# Design review: a minibinder against Cas2

The starting design was a helical minibinder of 69 residues, directed at the bacterial CRISPR-associated endoribonuclease Cas2.

Target sequence: MRRSWHCKAQQLVDLLVAYDIADTQGSGAKRLRAVHDLCCGYGTRVQFSVFECRLTPARYATLTSELEAIIDTTRDCVHIYHFGRPLPECKTVLGTPSRRDVGDTWIL

Starting binder sequence: QSFIEELLDYQAKNNYDEKAIERGSNTVLRQFKGDKDELIRSTEKVIKSQKDEKIRRIGEKMLEFFRRQ

Predicted complex (target, then binder):
Amino acid sequence: MRRSWHCKAQQLVDLLVAYDIADTQGSGAKRLRAVHDLCCGYGTRVQFSVFECRLTPARYATLTSELEAIIDTTRDCVHIYHFGRPLPECKTVLGTPSRRDVGDTWIL
Amino acid sequence: QSFIEELLDYQAKNNYDEKAIERGSNTVLRQFKGDKDELIRSTEKVIKSQKDEKIRRIGEKMLEFFRRQ
């Protein structure tokens, strides 16, 4: 990812965001919902807890800051994978693609 | 639009409070892993060129955070 010395126009980076929220039947239920809703504003859900995003470095910094404000850093986990090429060039989809409905999450 | 400009525009649009601005500033500082002085200079440059008072105020809070680190 390019950083501060690049005050020039930013380029988009393809990302995969995968999260695992603890205690989803208790205190984690609200956190899981909040993470899902946040990620819907940044990208497309491709699996239950996996989003594909295409973001500028500034949007990436914002996403990570907002995720840290939601998750319990001692119990929850978020992996973010950065791709040097567009995601369609780096993935294979087998079977039926997952639903891509915004808000179509039955976390409960 | 530069990194700092986009960041400040987003925070202004979403009405970030001071706590959220500080979290965002800390994230930026960690991700830069480099020259804090360059980050400060870039932020000063953006603040100086901004006409929107809300954006300037957020930028000034961010700058204050960077400087005390």

All structures and binding changes described here came from computer predictions, and none was measured.

The binder rested its first two helices against the target helix running from about Pro57 to Ala69. On binder helix 1, Phe3 lay against target Gln10, Pro57, Ala58 and Ala61, Glu6 hydrogen-bonded to target Gln10 and Thr56, and Tyr10 met target Thr62. On helix 2, Arg23, Gly24, Thr27 and Gln31 lined the target helix, and Arg30 formed a salt bridge with target Glu68.

Each design was built on the current lead, initially this starting design, and compared with it. Residues belong to the binder unless marked as the target's.

## Thr27Ser + Arg30His + Phe32Trp

Thr27 sat against target Ala61 and Ser65, Arg30 paired with target Glu68, and Phe32 grazed target Trp5. Predicted binding after these replacements was far worse than that of the current lead. The model could not place the binder reliably. Histidine is shorter than arginine and mostly uncharged, so losing the salt bridge may have mattered, but the replacements were not tested separately.

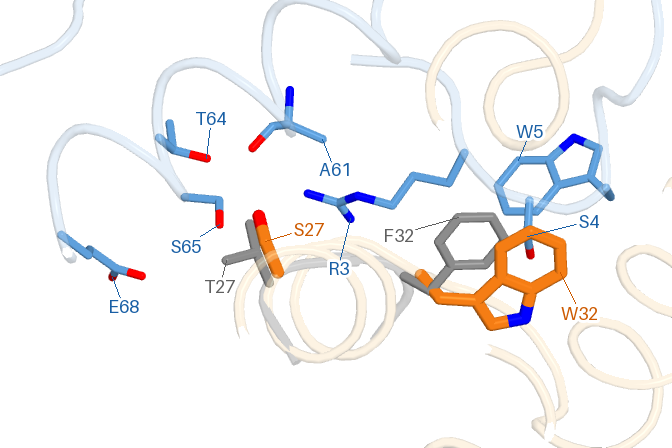
Thr27Ser and Phe32Trp overlaid on the earlier pose near target Trp5, Ala61 and Ser65, with old side chains gray, new ones orange and target residues blue. In every panel, a dashed line is a polar contact in that particular model; the text goes by what most predictions agree on, which may be fewer bonds.

## Glu6Asp + Val28Ile + Glu38Pro

Glu6 bonded to target Gln10 and Thr56, while Val28 only brushed target Ala61, and Glu38 target Ser4 and Trp5. I'd call this set a heavy loser for predicted binding. No dependable pose emerged. Aspartate has less reach than glutamate, and proline could have disturbed helix 3; either might have contributed.

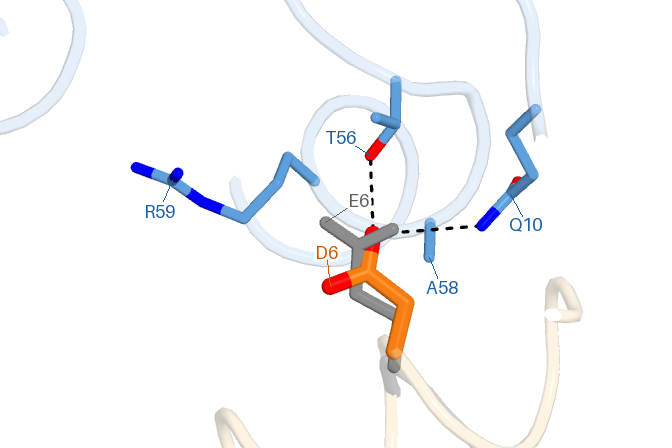
Glu6Asp beside target Gln10, Thr56, Ala58 and Arg59.

## Phe3Ser + Tyr16Arg + Arg30Tyr

Phe3 covered the patch around target Pro57 and Ala58, Tyr16 hydrogen-bonded to target Glu66, and Arg30 held target Glu68. With these replacements, the modelled result was a large loss of binding. The binder's position became uncertain. Removing a well-packed ring and a salt bridge together was plausibly too much, though the share of each was unknown.

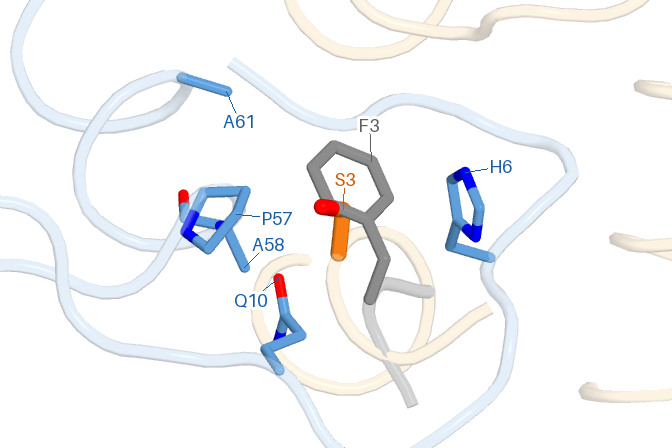
Phe3Ser overlaid on the earlier pose near target Gln10, Pro57, Ala58 and Ala61.

## Glu6Gln

Besides its hydrogen bonds, Glu6 leaned on target Thr56 and Ala58. The predicted verdict on Glu6Gln: probably a much worse binder. Again the model found no convincing placement. Glutamine keeps the length but drops the charge, which suggested that the carboxylate mattered, perhaps as a stronger hydrogen-bond acceptor close to target Arg59.

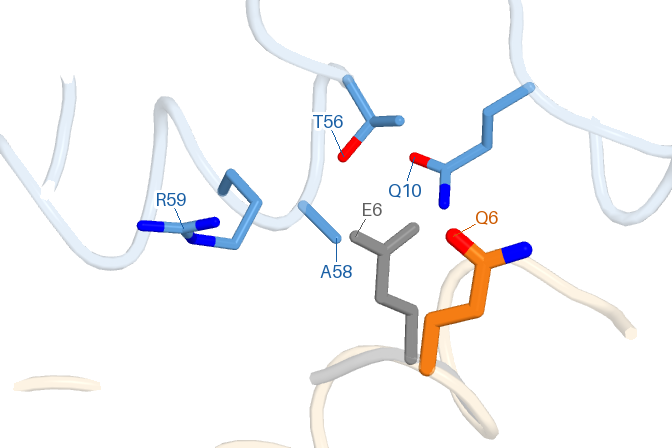
Glu6Gln overlaid on the earlier pose near target Gln10, Thr56 and Arg59.

## Tyr10Leu

Tyr10, on helix 1, rested on target Thr62. Computed binding after Tyr10Leu was better than that of the current lead. Leu10 settled against target Ala58 and Arg59, while Ser2 reached target His6 and Ile4 reached target Trp5. A smaller aliphatic side chain probably fitted more snugly against the target helix. This design became the current lead.

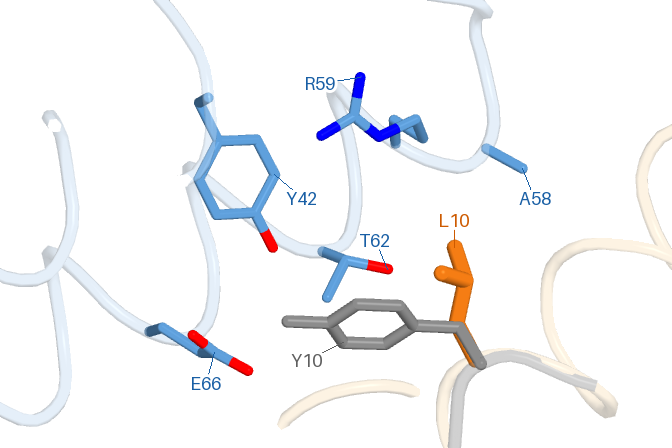
Tyr10Leu beside target Ala58, Arg59 and Thr62.

## Gly24Leu + Phe32Tyr + Glu38Asp

Gly24 offered a backbone hydrogen bond to target Ser65, and both Phe32 and Glu38 now lay against target Trp5. I'd call this combination a predicted winner.

Leu24 kept the backbone bond and added packing on target Ala61 and Ser65. Tyr32 stayed on target Trp5 and hydrogen-bonded to target His6, which Asp38 scarcely reached. Leu7 came onto target Ala58, while the new Ser2 and Ile4 contacts disappeared. Leucine may have filled space over small target residues and steadied helix 2, but the gain belonged to the set. All three replacements were carried forward.

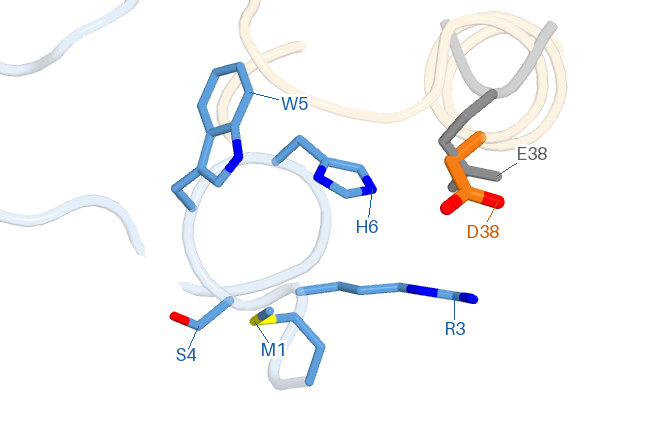
Glu38Asp beside target Ser4, Trp5 and His6.

## Phe3Tyr + Tyr32Gln + Asp38Glu

Phe3 contacted target Gln10, Pro57 and Ala58, Tyr32 engaged target Trp5 and His6, and Asp38 touched little. Taking on these replacements brought no real change in predicted binding. Tyr3 kept the old contacts and added target Trp5. Gln32 largely withdrew, but Glu38 packed on target Trp5 and His6 and bonded to the latter, possibly compensating. The current lead was retained.

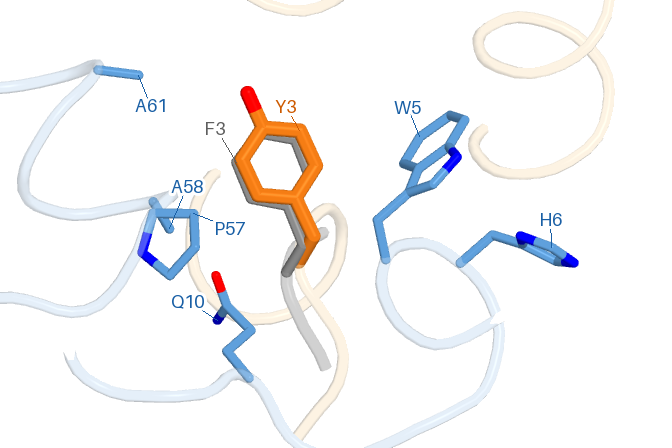
Phe3Tyr beside target Trp5, Gln10, Pro57 and Ala58.

## Asp35Tyr

Asp35, in the loop after helix 2, had no lasting contact with the target. The model's reading of Asp35Tyr: probably a neutral change. Tyr35 nestled against target Arg2, Trp5 and Lys8 and hydrogen-bonded to the backbone of target Arg3. However, Ser2, Phe3 and Glu6 all let go of target Gln10, so gains and losses may have cancelled. The replacement was not kept here.

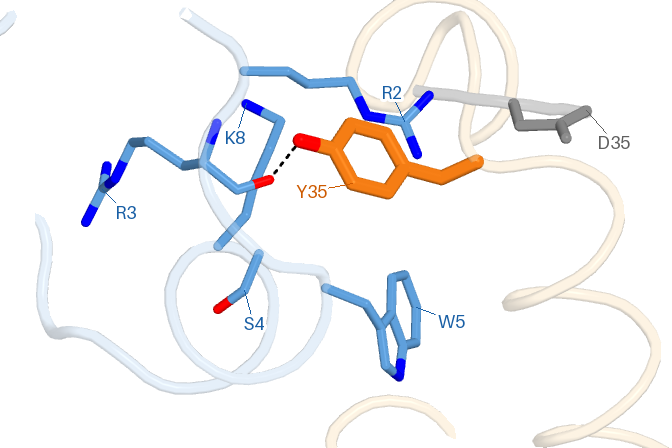
Asp35Tyr beside target Arg2, Arg3, Trp5 and Lys8.

## Arg23Glu + Arg30Gln + Tyr32Arg

Arg23 bonded to the backbone of target Ser65 and lay on target Ala69, Arg30 paired with target Glu68, and Tyr32 met target Trp5 and His6. Binding after these replacements was predicted to be far poorer than the current lead's. No trustworthy complex was obtained. Helix 2 had lost positive charge and gained an acid near target Glu66 and Glu68, a likely mismatch, although Arg32 could also have contributed.

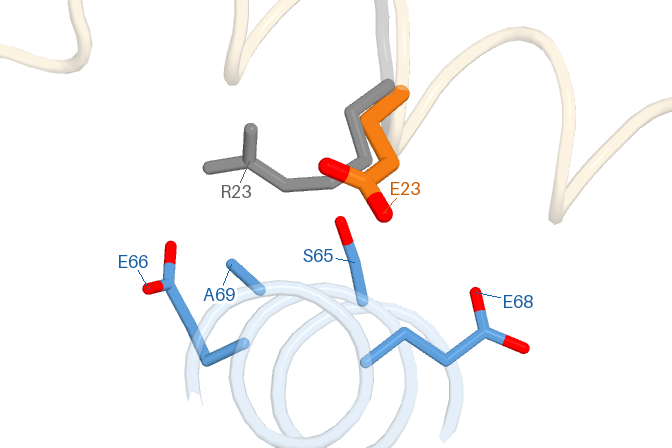
Arg23Glu overlaid on the earlier pose near target Ser65, Glu66, Glu68 and Ala69.

## Leu7Phe + Arg23Asp + Asp38His

Leu7 sat on target Ala58, Arg23 on target Ser65 and Ala69, and Asp38 at the fringe of target His6. I'd rate this group a major loser in the predictions. The binder had no well-defined position. Crowding by Phe7 and repulsion between Asp23 and the target's glutamates were both possible, and this design could not separate them.

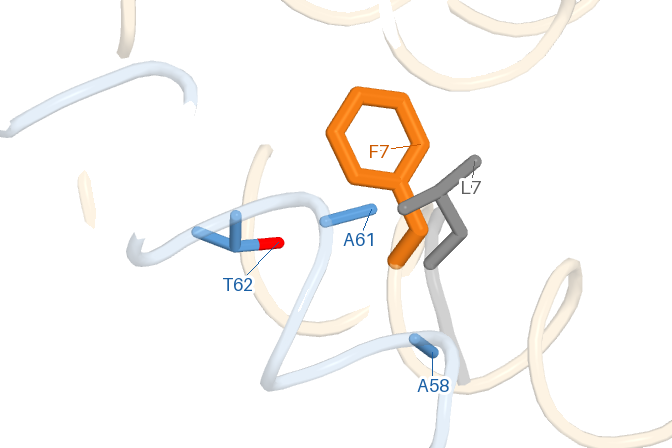
Leu7Phe overlaid on the earlier pose near target Ala58, Ala61 and Thr62.

## Leu7Arg

Leu7 made a nonpolar contact from helix 1 to target Ala58. With arginine there, the expected result was a severe loss of binding. The model could not settle on a pose. A long, charged side chain probably suited this close-packed spot poorly; together with the Leu7Phe design, it hinted at little room for anything larger than leucine.

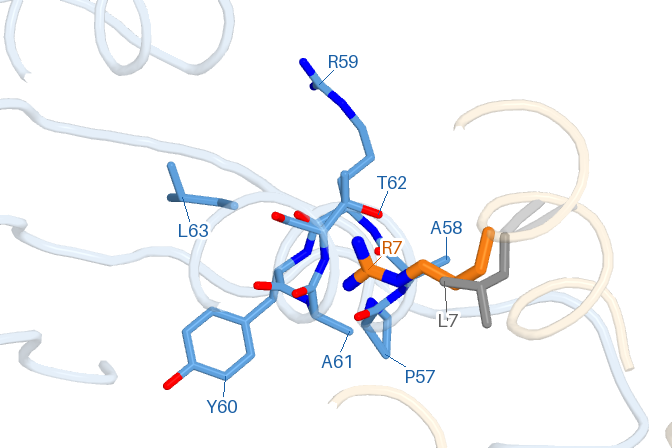
Leu7Arg overlaid on the earlier pose near target Ala58, Arg59, Ala61 and Thr62.

## Gln31His

Gln31, on helix 2, lay against target Tyr60 and Ala61 and hydrogen-bonded to target Thr64. The computed assessment of Gln31His: probably neutral. His31 only skimmed target Thr64. Thr27 left target Ala61 for target Thr64 and bonded to target Glu68, which may have made up the difference. The current lead kept its glutamine.

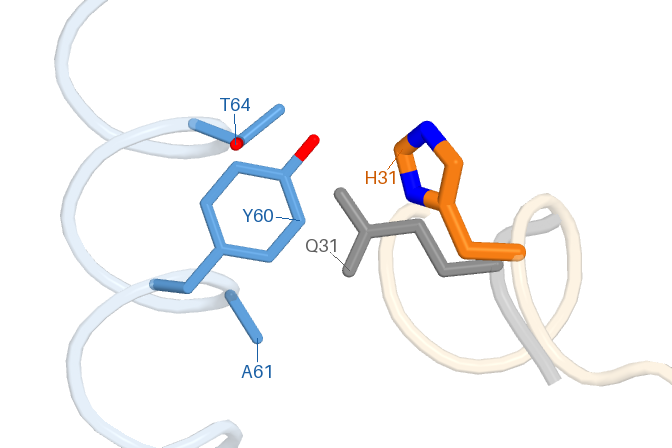
Gln31His beside target Tyr60, Ala61 and Thr64.

## Phe3Leu

The Phe3 ring spanned target Gln10, Pro57 and Ala58. Modelled binding after Phe3Leu fell far below that of the current lead. Leu3 retained target Pro57 and Ala58 but missed target Gln10, the binder shifted, and Glu6 lost its bond to that same glutamine. Hydrophobicity alone seemed insufficient: the site apparently needed the breadth of an aromatic ring.

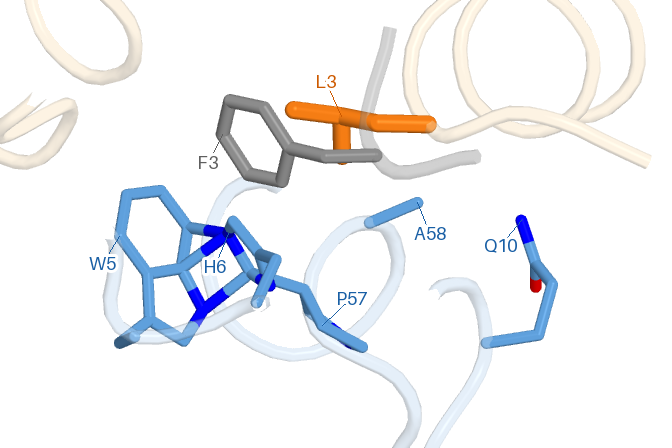
Phe3Leu beside target Gln10, Pro57 and Ala58.

## Phe3Tyr + Glu6Asp + Asp38Glu

Phe3 and Glu6 shared target Gln10 and Ala58, with Glu6 also bonded to target Thr56; Asp38 hardly touched target His6. I'd call these replacements a big loser for computed binding.

Tyr3 and Asp6 both lost target Gln10, although Asp6 still bonded to target Thr56. Glu38 found no steady partner, and Tyr32 came off target Trp5. Since Phe3Tyr and Asp38Glu had appeared in a neutral design, the shortened acid was the likeliest cause, though it was not isolated.

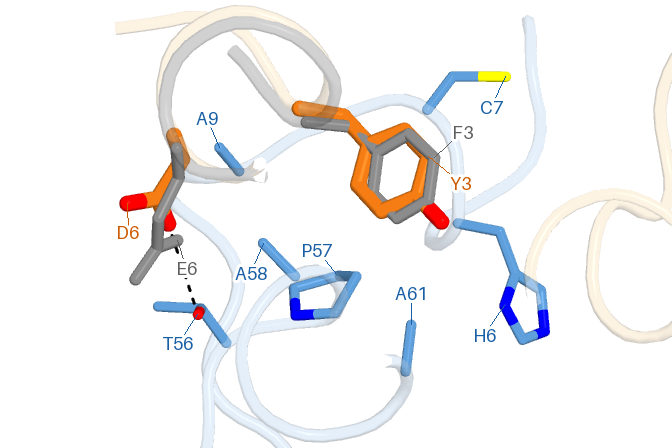
Phe3Tyr and Glu6Asp beside target Thr56, Pro57 and Ala58.

## Ser2Arg

Ser2, just before helix 1, made a backbone hydrogen bond to target Gln10. Giving the binder Ser2Arg led to a steep predicted loss of binding. Arg2 kept that bond, packed on target Lys8 and Gln10, and bonded to the backbone of target Lys8, while Tyr32 lost target Trp5. The contacts did not explain so large a drop; adding positive charge beside the target's basic N-terminal segment was one possible cause.

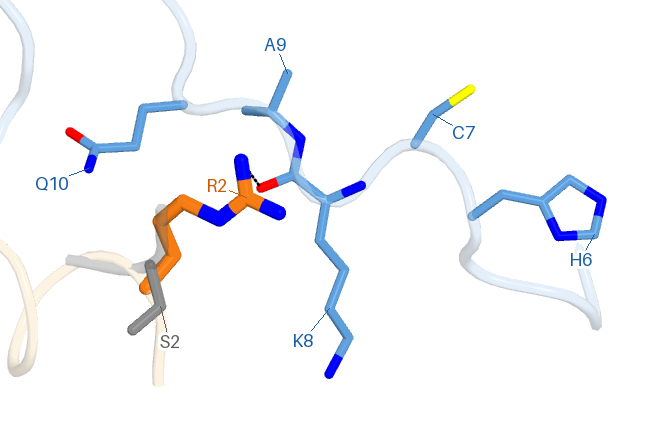
Ser2Arg beside target Lys8, Ala9 and Gln10.

## Phe3Tyr

Phe3 still rested on target Gln10, Pro57 and Ala58. The prediction for Phe3Tyr alone: probably no meaningful change. Tyr3 preserved those contacts and added target His6, while Leu10 slipped off target Ala58. The ring seemed to be what counted, with the hydroxyl tolerated. Phe3 stayed in the current lead.

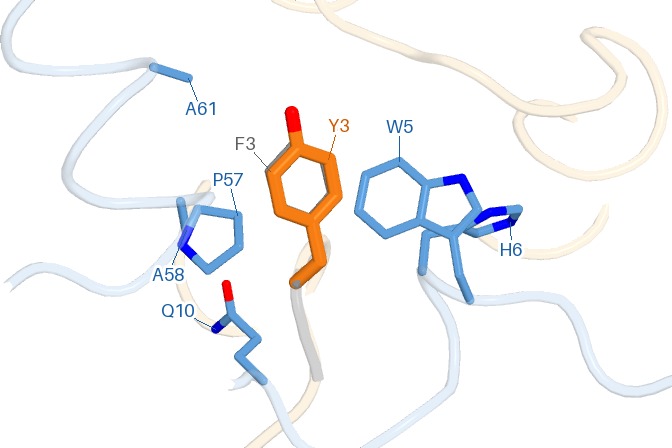
Phe3Tyr beside target His6, Gln10, Pro57 and Ala58.

## Asn14Arg + Ala20Ser + Asp35Tyr

Neither the loop residues Asn14 and Asp35 nor Ala20 on helix 2 touched the target consistently. Predicted binding after these replacements was better than that of the current lead.

Arg14 hydrogen-bonded to target Tyr42 and lay along target Thr62 and Glu66, while Ser20 just reached target Ser65. Tyr35 again engaged target Arg2, Arg3, Trp5 and Lys8, and the contacts with target Gln10 again went. Because Asp35Tyr alone had been neutral, the gain apparently needed one or both companions. Arg14, a positive charge near an acidic surface, was the more plausible contributor. This design became the current lead.

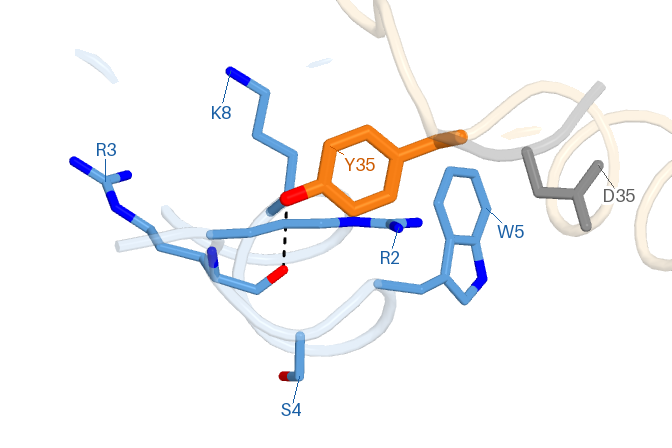
Asp35Tyr beside target Arg2, Arg3, Trp5 and Lys8.

## Tyr32Gln + Glu53Pro + Gln69Asn

Tyr32 now packed on target Trp5 and Lys8 and bonded to the lysine's backbone; Glu53 and Gln69 had no steady target partners. I'd call this set neutral for predicted binding.

Gln32 hydrogen-bonded to target Trp5, and Pro53 and Asn69 stayed clear of the interface. Gln31, Gly34 and Tyr35 lost bonds to the target's N-terminal segment, but Gln11 gained one to target Thr62 and Ser42 met target Trp5. The segment seemed able to accept several arrangements. The current lead stood.

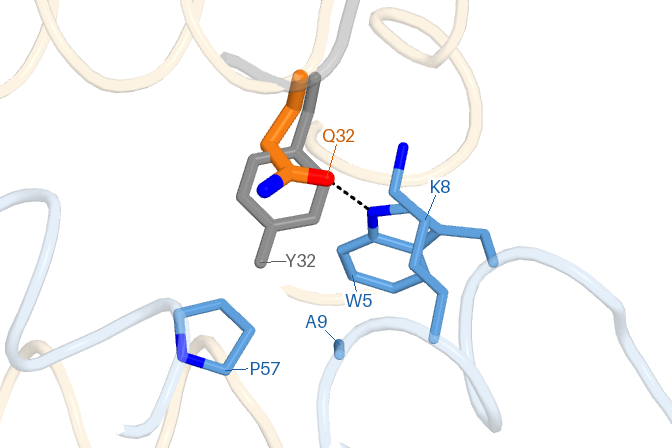
Tyr32Gln beside target Trp5, Lys8 and Ala9.

## Glu6Asn + Leu24Ile + Tyr32Arg

Glu6 held target Thr56 and Ala58, Leu24 covered target Ala61 and Ser65, and Tyr32 lay on target Trp5 and Lys8. With these replacements, the modelled result was a loss of binding.

Ile24 reproduced leucine's contacts. Asn6 left its old partners for the backbone of target Ala9, and Arg32 kept only target Trp5. Arg14 and Arg23 lost their bonds to target Tyr42 and Ser65, respectively. Losing the carboxylate fitted the earlier results at position 6, although Arg32 may also have been unwelcome near the target's basic residues. The design was set aside.

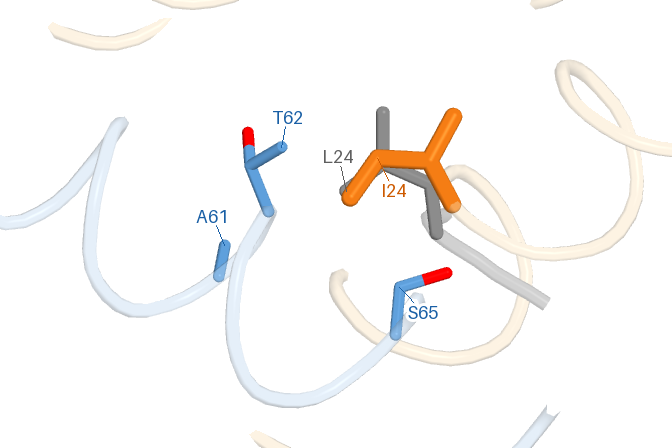
Leu24Ile beside target Ala61, Thr62 and Ser65.

## The best design

The best design combined Tyr10Leu, Gly24Leu + Phe32Tyr + Glu38Asp, and Asn14Arg + Ala20Ser + Asp35Tyr. It was predicted to bind far better than the starting design, with a confidently modelled interface.

Final binder sequence: QSFIEELLDLQAKRNYDEKSIERLSNTVLRQYKGYKDDLIRSTEKVIKSQKDEKIRRIGEKMLEFFRRQ

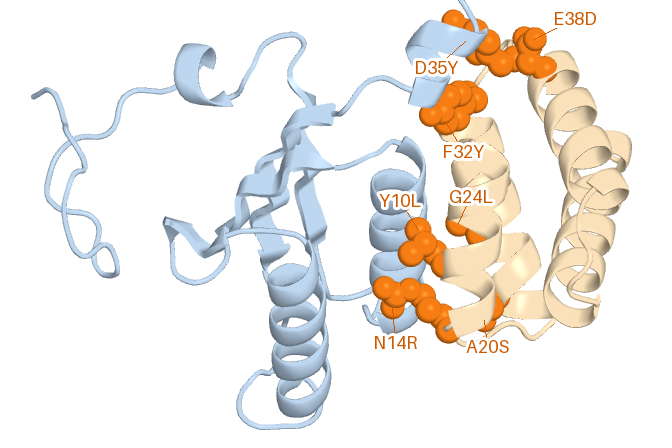
The whole final complex, with the target pale blue, the binder pale orange and side chains that differ from the start shown as orange spheres.

## What this target wants from a binder

The predictions favored close nonpolar packing along the target helix. That meant an aromatic ring at position 3, either phenylalanine or tyrosine, over target Pro57 and Ala58, and leucines at 7 and 10 around target Ala58. Leu24, over target Ala61 and Ser65, fitted the pattern but was never tested alone.

They also favored glutamate at position 6, bonded to target Thr56; every design that replaced it fared worse. Arginines at 14, 23 and 30 faced the acidic stretch around target Glu66 and Glu68, though their support came only from combined replacements.

The contacts with the target's N-terminal segment looked more forgiving. Tyr32 and Tyr35 gathered around target Trp5 and Lys8, yet designs with Gln32 or Asp35 held their own, as did one with histidine in place of Gln31.

The clearest things to avoid were leucine at 3, glutamine at 6, and arginine at 2 or 7, each predicted to be very costly alone. Acids at 23, the loss of Arg30 and arginine at 32 appeared only in losing combinations. Extra contacts were a poor guide by themselves, so the predictions favored adding them only while preserving the packing and charge pairing along the target helix.